# Side-chain preferences of a nanobody against ribonuclease VapC

## The starting interface

The starting design is a 115-residue nanobody that sits across helices and adjoining loops of the ribonuclease VapC from Actinomycetes, making contact chiefly through CDR2. All structures and changes in binding are computational predictions, and none has been confirmed by measurement.

Target sequence: MIVLDASALVDVVADRPAKDAVLAQMEGEHIIAPGHQLAEVSSAVIRLLRADELSAVQARRALADAAALVQEVVPTDHDQLRRAFELRDSIRVLDGLYVALAERHRCRLVTTDGRLARAKPPCDVTFVEVP

Starting design: QVQLVESGGALVQPGGSLRLSCAASGFTDTSGFARWYRQAPGKEREWVAGMFSPYNFTSYEDSVKGRFTISRDDARNTVYLQMNSLKPEDTAVYYCNVGEDSHYWGQGTQVTVSS

Here is the predicted structure of the unmutated complex.
Amino acid sequence: MIVLDASALVDVVADRPAKDAVLAQMEGEHIIAPGHQLAEVSSAVIRLLRADELSAVQARRALADAAALVQEVVPTDHDQLRRAFELRDSIRVLDGLYVALAERHRCRLVTTDGRLARAKPPCDVTFVEVP
Amino acid sequence: QVQLVESGGALVQPGGSLRLSCAASGFTDTSGFARWYRQAPGKEREWVAGMFSPYNFTSYEDSVKGRFTISRDDARNTVYLQMNSLKPEDTAVYYCNVGEDSHYWGQGTQVTVSS
């Protein structure tokens, strides 16, 4: 089981340089995410479309694939929000919800976001770097 | 019109094996995505296994990992679930699903694991 950060899922579905390295971390794993992950993915994919880094066809496909690749979306609850609030001094609230989910399930958080990794969240982080 | 027909469910003893089949018709699946779900009485339908051909990866729920194998025969438009080392907790109605945004469900196939 892994928690998959939106940054990592975007890199997979938008064919970014980290795609194959992220897929290697996903292989055979049960993929879970907090309820807002697909909203974050949608925002990122639309930004790539507006920057002409994806075509409209590619963007539509990326959003459909993102929805299909996540096996379990965990609804955000009060305990997760309280935990994200406790972490607010070093971790953005939306990122803190990923951290809270990883803590609850005692599993690693897979990310391509260097800012999140450098914040040294109180969970097991797999930071996937591009060479 | 999309049709999904699950089959191969049976009564089996603990430690036994079954292979489930899912025949899909009435659509062209361009995603290469296939999934198995299960539903025990009084519980929500839960994801069991997924196959994501364009990304060349498969995925399993933790309790079935190493025991179940998802596969697909594109020529027959059929998805399989090989289930080994079956346990009483695997007892459920099993459903398949194909495509990226499928809302179609078949009747399912009953798997019962009992001594």
């Amino acid at each position: 089981m892994i928690v998959l950060d939106a940054s990592a899922l975007v890199d997979v579905v938008a064919d970014r340089p980290a795609k194959d390295a992220v897929l290697a971390q996903m292989e055979g794993e049960h993929i879970i995410a907090p309820g807002h992950q697909l909203a974050e993915v949608s925002s990122a994919v639309i930004r790539l479309l507006r920057a002409d880094e994806l075509s409209a066809v590619q963007a539509r496909r990326a959003l459909a694939d993102a929805a299909a690749l996540v096996q379990e979306v965990v609804p955000t609850d009060h305990d997760q929000l309280r935990r994200a609030f406790e972490l607010r001094d070093s971790i953005r609230v939306l990122d803190g919800l990923y951290v809270a989910l990883a803590e609850r399930h005692r599993c690693r958080l897979v990310t391509t976001d260097g800012r999140l990794a450098r914040a040294k969240p109180p969970c097991d982080v797999t930071f996937v770097e591009v060479p | 019109q999309v049709q999904l027909v699950e089959s191969g469910g049976a009564l089996v003893q603990p430690g036994g094996s079954l292979r489930l089949s899912c025949a899909a018709s009435g659509f062209t699946d361009t995603s290469g995505f296939a999934r198995w779900y299960r539903q025990a009485p009084g519980k929500e339908r839960e994801w069991v296994a997924g196959m994501f051909s364009p990304y060349n990866f498969t995925s399993y729920e933790d309790s079935v990992k190493g025991r179940f194998t998802i596969s697909r025969d594109d020529a027959r438009n059929t998805v399989y679930l090989q289930m080994n080392s079956l346990k009483p907790e695997d007892t459920a109605v099993y459903y398949c699903n194909v495509g990226e945004d499928s809302h179609y469900w078949g009747q399912g196939t009953q798997v019962t694991v009992s001594s």

Numbering is sequential along each chain and follows no antibody scheme. The binder's Y55 lies against target residues V12, K19, L23, D65 and L69 and hydrogen-bonds to D65, while its F52 and F57 also reach L69. Binder residues T58, S59 and K65 make polar contacts with the target loop at G28 and E29. Elsewhere, the binder's F33 rests on D65 and A68, and its E100 forms a salt bridge with R61.

Each variant is built from and compared with the baseline, the best design so far. All edits are to the binder.

## CDR2 and the target loop

The first variant combines Y55→N, at the tyrosine bonded to target D65, with F57→V, at the ring covering target M26, E27 and L69. Introducing the pair is predicted to lower affinity sharply, and the starting design remains the baseline. No reliable binding pose emerges. Shrinking both aromatic residues probably removes much of the hydrophobic contact, though their effects cannot be separated.

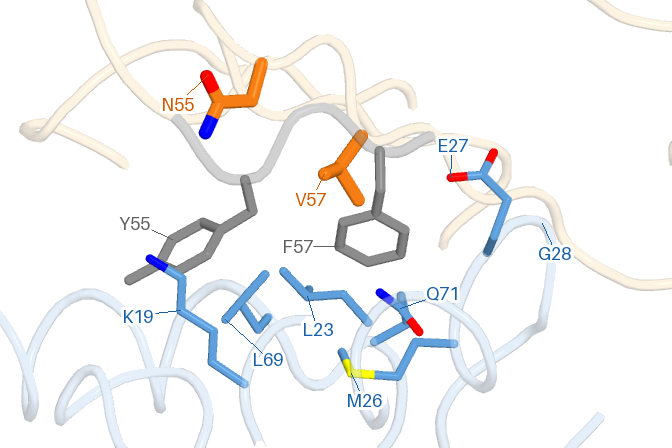
Y55→N and F57→V are laid onto the earlier pose, with old side chains in gray, new ones in orange and target residues, including L23, M26 and L69, in blue. Dashes in these pictures mark polar contacts in a single prediction; the text follows the consensus of the predictions, so the two can differ.

S31→W enlarges a CDR1 residue that only grazes target R61, and S59→H replaces a serine hydrogen-bonded to the backbone of target E29. This variant is expected to bind far more weakly than the baseline, and it is dropped. Its position on the target is uncertain. Either larger side chain could crowd the interface.

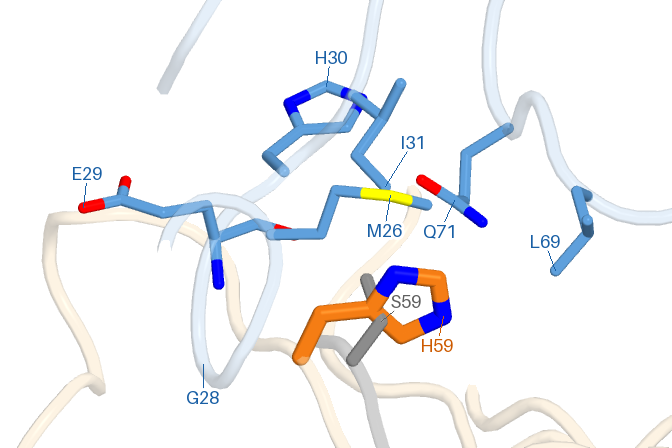
S59→H is shown beside target E29, H30 and Q71.

T58→R changes a residue whose backbone hydrogen-bonds to that of target G28. After this edit, the binder is expected to gain affinity, and the variant becomes the baseline. The backbone bond persists, and binder F52 and Y60 gain contact with target D65 and G28, respectively. Binder F33 no longer touches D65, and E100 no longer sits close to that like charge. Since the arginine shows no new contact here, the benefit may come from a small shift of the whole interface.

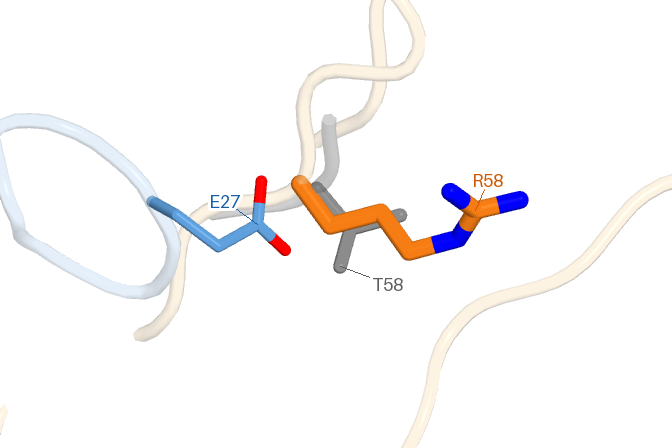
T58→R is shown with target E27.

In the new baseline, binder S59 hydrogen-bonds to target Q71. For S59→D, the prediction is a severe impairment, so serine stays. The variant cannot be placed with confidence. A carboxylate may be poorly suited to the backbone carbonyls and acidic E29 of the target loop.

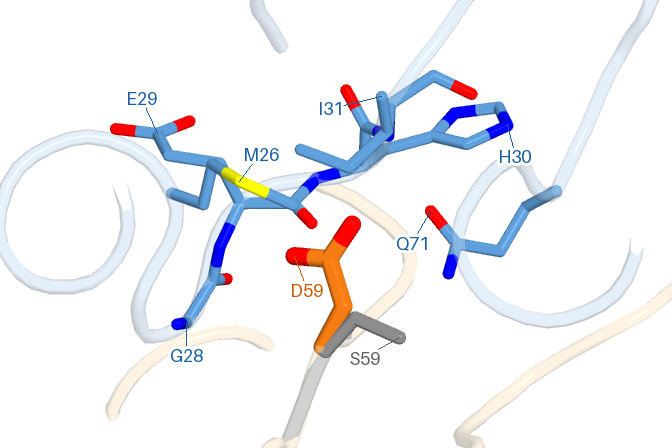
S59→D is laid onto the earlier pose near target E29, H30 and Q71.

S59→R puts the opposite charge in place of the same partner of target Q71. Introducing it greatly lowers predicted affinity, and it is discarded. Again there is no dependable pose. With both charges disfavored, limited space is a likelier explanation than electrostatics alone.

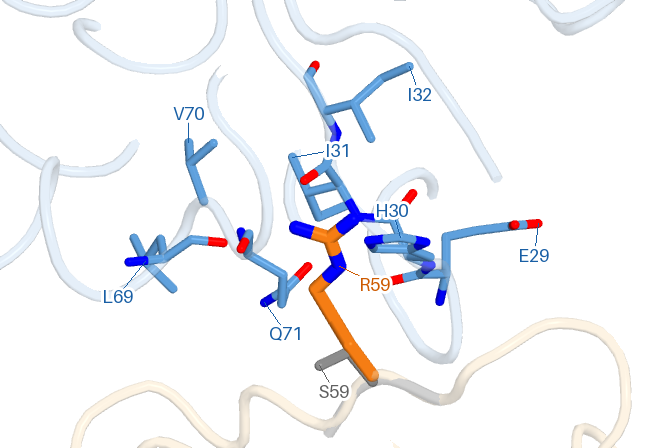
S59→R is laid onto the earlier pose near target H30, I31 and Q71.

## The hydrophobic patch around target L69

F33→V shrinks a ring that rests on target A68, while Y55→R replaces the tyrosine lying against V12, L23 and L69. The variant is predicted to show much weaker binding than the baseline and is not kept. No clear binding mode is found. Arginine could in principle pair with target D65, but its charge probably suits the nonpolar neighbors poorly. The smaller residue at binder position 33 may also contribute.

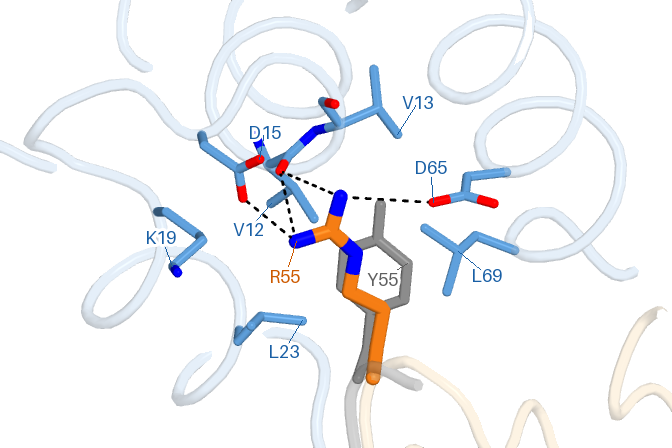
Y55→R is shown among target V12, L23, D65 and L69.

Y55→F removes the hydroxyl that bonds to target D65, and F57→Y adds one to the ring now touching target M26, E27, I31 and L69. After these edits, the binder is expected to suffer a large loss in affinity, and the baseline stands. F55 keeps the tyrosine's packing but lacks its hydrogen bond. Y57 bonds to the backbone of target E29 but loses E27 and I31. Either change could account for the loss.

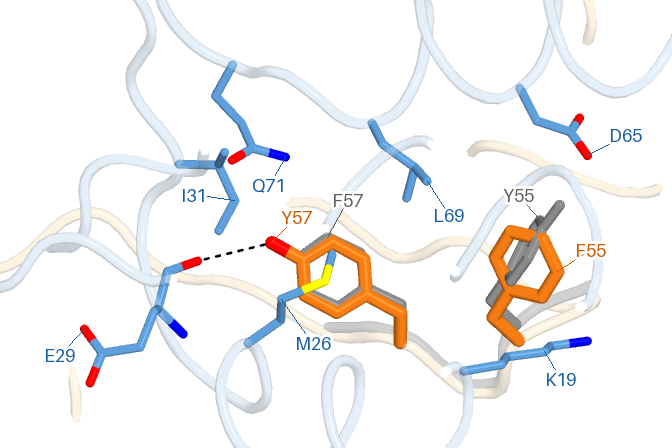
Y55→F and F57→Y are shown with target M26, E29, D65 and L69.

Y55→S removes the ring from the patch around target L69. It comes with E100→Q, which neutralizes a residue that has no persistent target contact in this baseline. The probable result is a severe impairment, and neither edit is retained. The complex has no well-defined pose. Serine keeps a hydroxyl but is probably too short to fill the site or reach target D65, although its effect is not isolated.

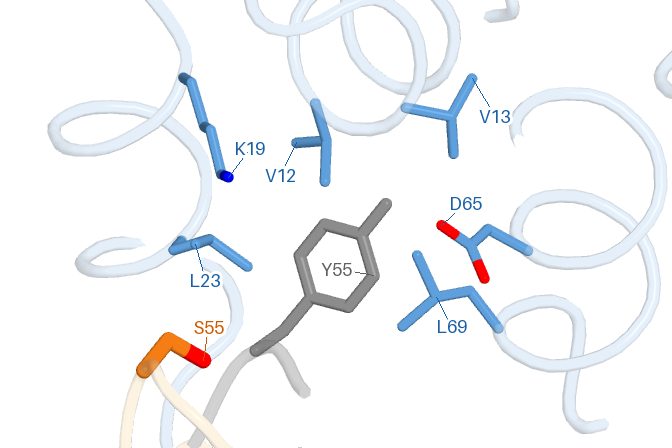
Y55→S is shown facing target V12, L23, D65 and L69.

Y55→F is next paired with S59→T, altering the residues that hydrogen-bond to target D65 and Q71. Introducing both is predicted to lower affinity greatly, so they are set aside. F55 still meets target V12, K19, L23 and L69 but loses D65, and T59 touches Q71 without bonding to it. Packing apparently cannot stand in for one or both hydrogen bonds.

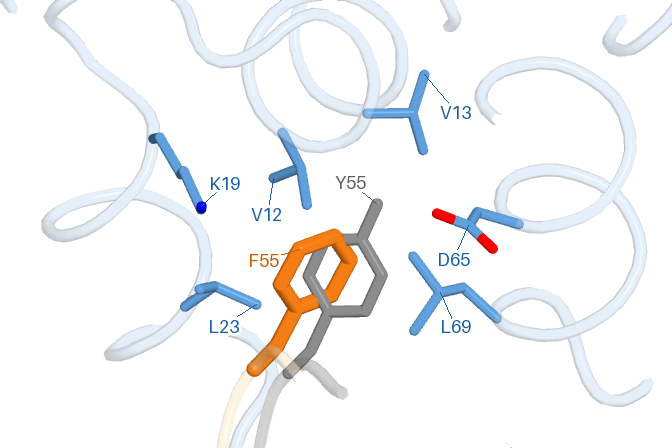
Y55→F is shown with target V12, K19, L23, D65 and L69.

F57→S, made alone, takes away the ring that covers target M26, E27, I31 and L69. This variant is expected to bind far more weakly than the baseline, which keeps its phenylalanine. No trustworthy pose results, suggesting that the site needs nonpolar bulk that serine cannot supply.

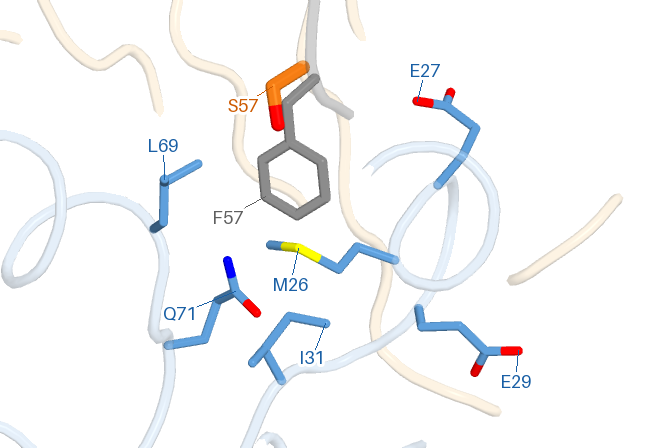
F57→S is laid onto the earlier pose beside target M26, E27, I31 and L69.

## The helical surface around target R61 and D65

E100→Y replaces the CDR3 glutamate that lacks a steady partner. After this edit, the binder shows a computed gain in affinity, and the variant becomes the baseline. Y100 lies against target A64, D65 and A68 and hydrogen-bonds to D65, while binder F33 takes over from F52 in touching D65. The small alanines plausibly leave room for a ring whose hydroxyl can reach the aspartate.

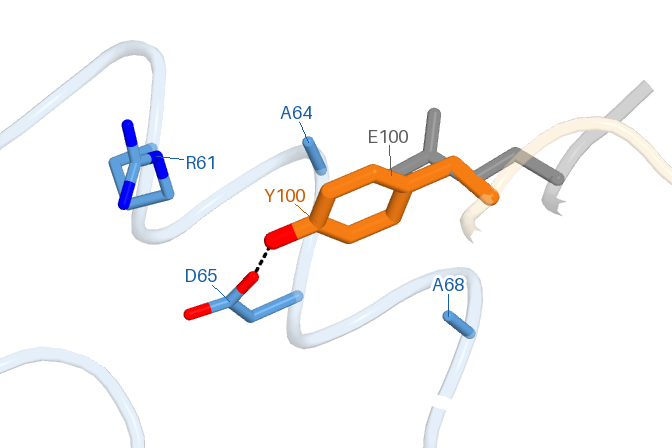
E100→Y is shown against target R61, A64, D65 and A68.

P54→R replaces a proline with no lasting target contact. Alongside it, R58→N changes a residue here modelled with backbone hydrogen bonds to target E27 and G28. The pair is a probable improvement, and both edits enter the baseline. R54 forms a salt bridge with target D65 and touches R61 despite their like charges, while N58 keeps only the G28 bond. Binder F52 gains contact with D65 and A68, as F33 and Y100 stop packing against D65. The salt bridge is a plausible source of the gain, but this variant alone cannot establish that.

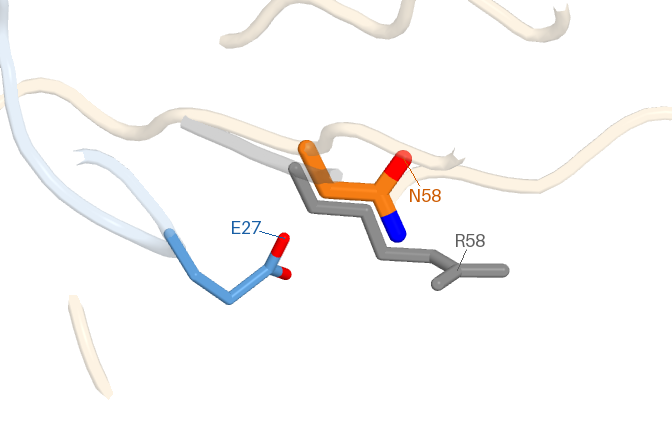
R58→N is shown beside target E27.

## The CDR2 contacts from target L23 to G28

N56→R changes a residue that only brushes target E27, and F57→E replaces the ring over M26, E27, I31 and L69. Introducing the pair sharply lowers predicted affinity, leaving the baseline unchanged. The binder finds no convincing placement. Glutamate would bring a charge onto nonpolar surface beside the acidic E27, which is a likely cost, though the arginine may add its own.

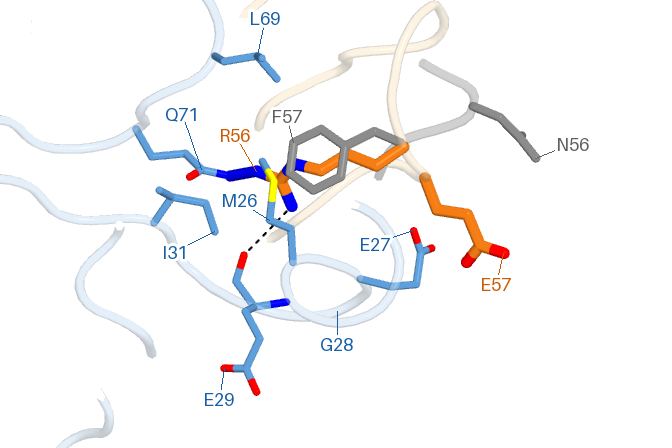
N56→R and F57→E are shown near target M26, E27, I31 and L69.

Y55→H substitutes a smaller, more polar ring for the one touching target V12, K19, L23, D65 and L69. The variant is predicted to show far weaker binding than the baseline and is dropped. H55 still hydrogen-bonds to D65 but packs only against V12 and L23. New contacts elsewhere, including binder F57 with target L23, apparently do not compensate. The hydrogen bond seems insufficient without the tyrosine's broad packing.

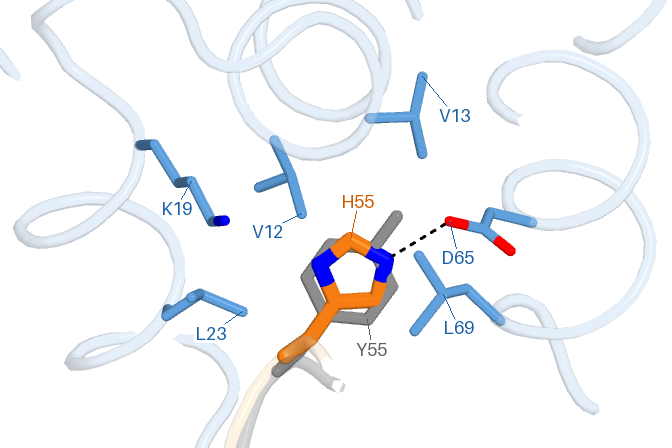
Y55→H is shown among target V12, K19, L23, D65 and L69.

N58→R restores arginine at the position whose backbone bonds to target G28. After this edit, the binder is expected to show roughly the baseline's affinity, so N58 stays. R58 adds a backbone hydrogen bond to target E27 without evident benefit. This parity suggests that P54→R supplies the gain in the earlier pair.

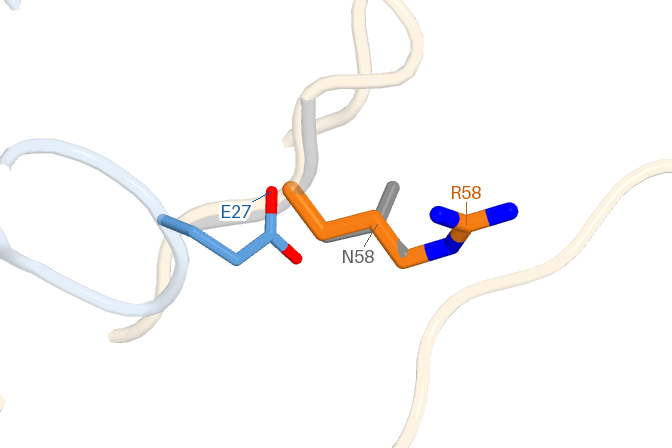
N58→R is shown with target E27.

Y55→L puts an aliphatic side chain in place of the tyrosine that spans the hydrophobic patch and bonds to target D65. The prediction is a severe impairment, and tyrosine is retained. L55 reaches only target V12 and L69 and makes no hydrogen bond, although binder F33, F57 and Y100 pick up contacts. Hydrophobicity alone appears not to replace the tyrosine's reach and hydroxyl.

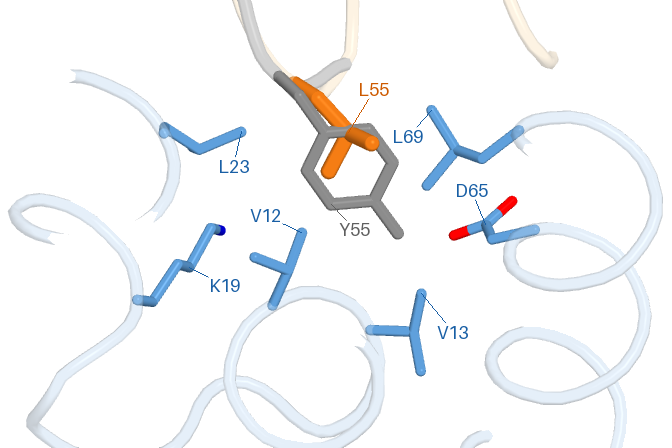
Y55→L is shown with target V12, L23, D65 and L69.

F57→I replaces the ring over target M26, E27, I31 and L69, and N58→R again changes the backbone partner of G28. Introducing both is predicted to raise affinity, and the variant becomes the baseline. I57 touches only M26 and E27, while R58 makes its backbone bonds to E27 and G28 and now also packs against E27 and forms a salt bridge with it. Binder S59 switches from target Q71 to the backbone of E29, and F52 loses target A68. Because N58→R alone makes little difference, the isoleucine may help by letting the arginine engage E27, though F57→I has not been tried by itself.

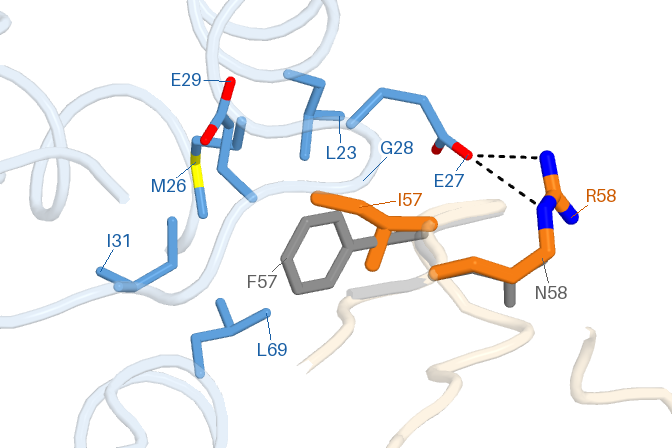
F57→I and N58→R are shown with target M26, E27, G28 and E29.

## The resulting interface

This baseline is the best design overall and is predicted to bind far better than the start. It carries P54→R, F57→I, T58→R and E100→Y.

Final design: QVQLVESGGALVQPGGSLRLSCAASGFTDTSGFARWYRQAPGKEREWVAGMFSRYNIRSYEDSVKGRFTISRDDARNTVYLQMNSLKPEDTAVYYCNVGYDSHYWGQGTQVTVSS

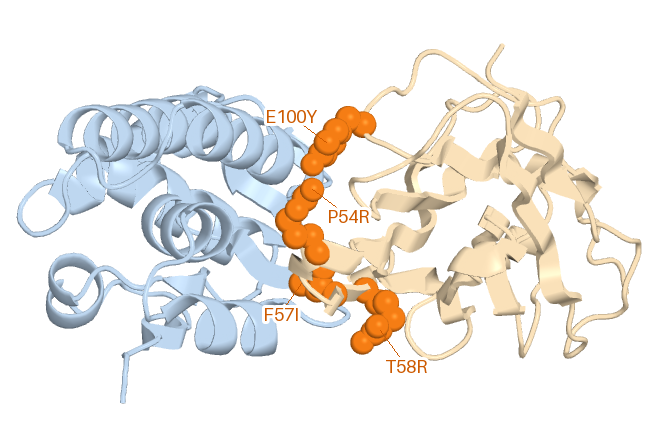
The whole final complex shows the target in pale blue and the binder in pale orange, with side chains that differ from the start as orange spheres.

The predictions favor an interface centered on binder Y55, whose ring covers the target's V12, L23 and L69 while its hydroxyl bonds to D65. They also favor a sizeable hydrophobic residue at binder position 57, over target M26: phenylalanine, or better, isoleucine paired with R58. Position 58 holds target G28 through its backbone and accepts several side chains, whereas position 59 appears to need the small, hydrogen-bonding serine. Binder W47, F52, D62 and K65 add supporting contacts, but their preferences are untested.

The predicted gains come largely where loosely engaged positions acquire partners among the target's acidic residues, with binder R54 and Y100 at D65 and R58 at E27. The predictions argue against replacing Y55, against a small polar or acidic residue at position 57, and against added bulk or charge at position 59.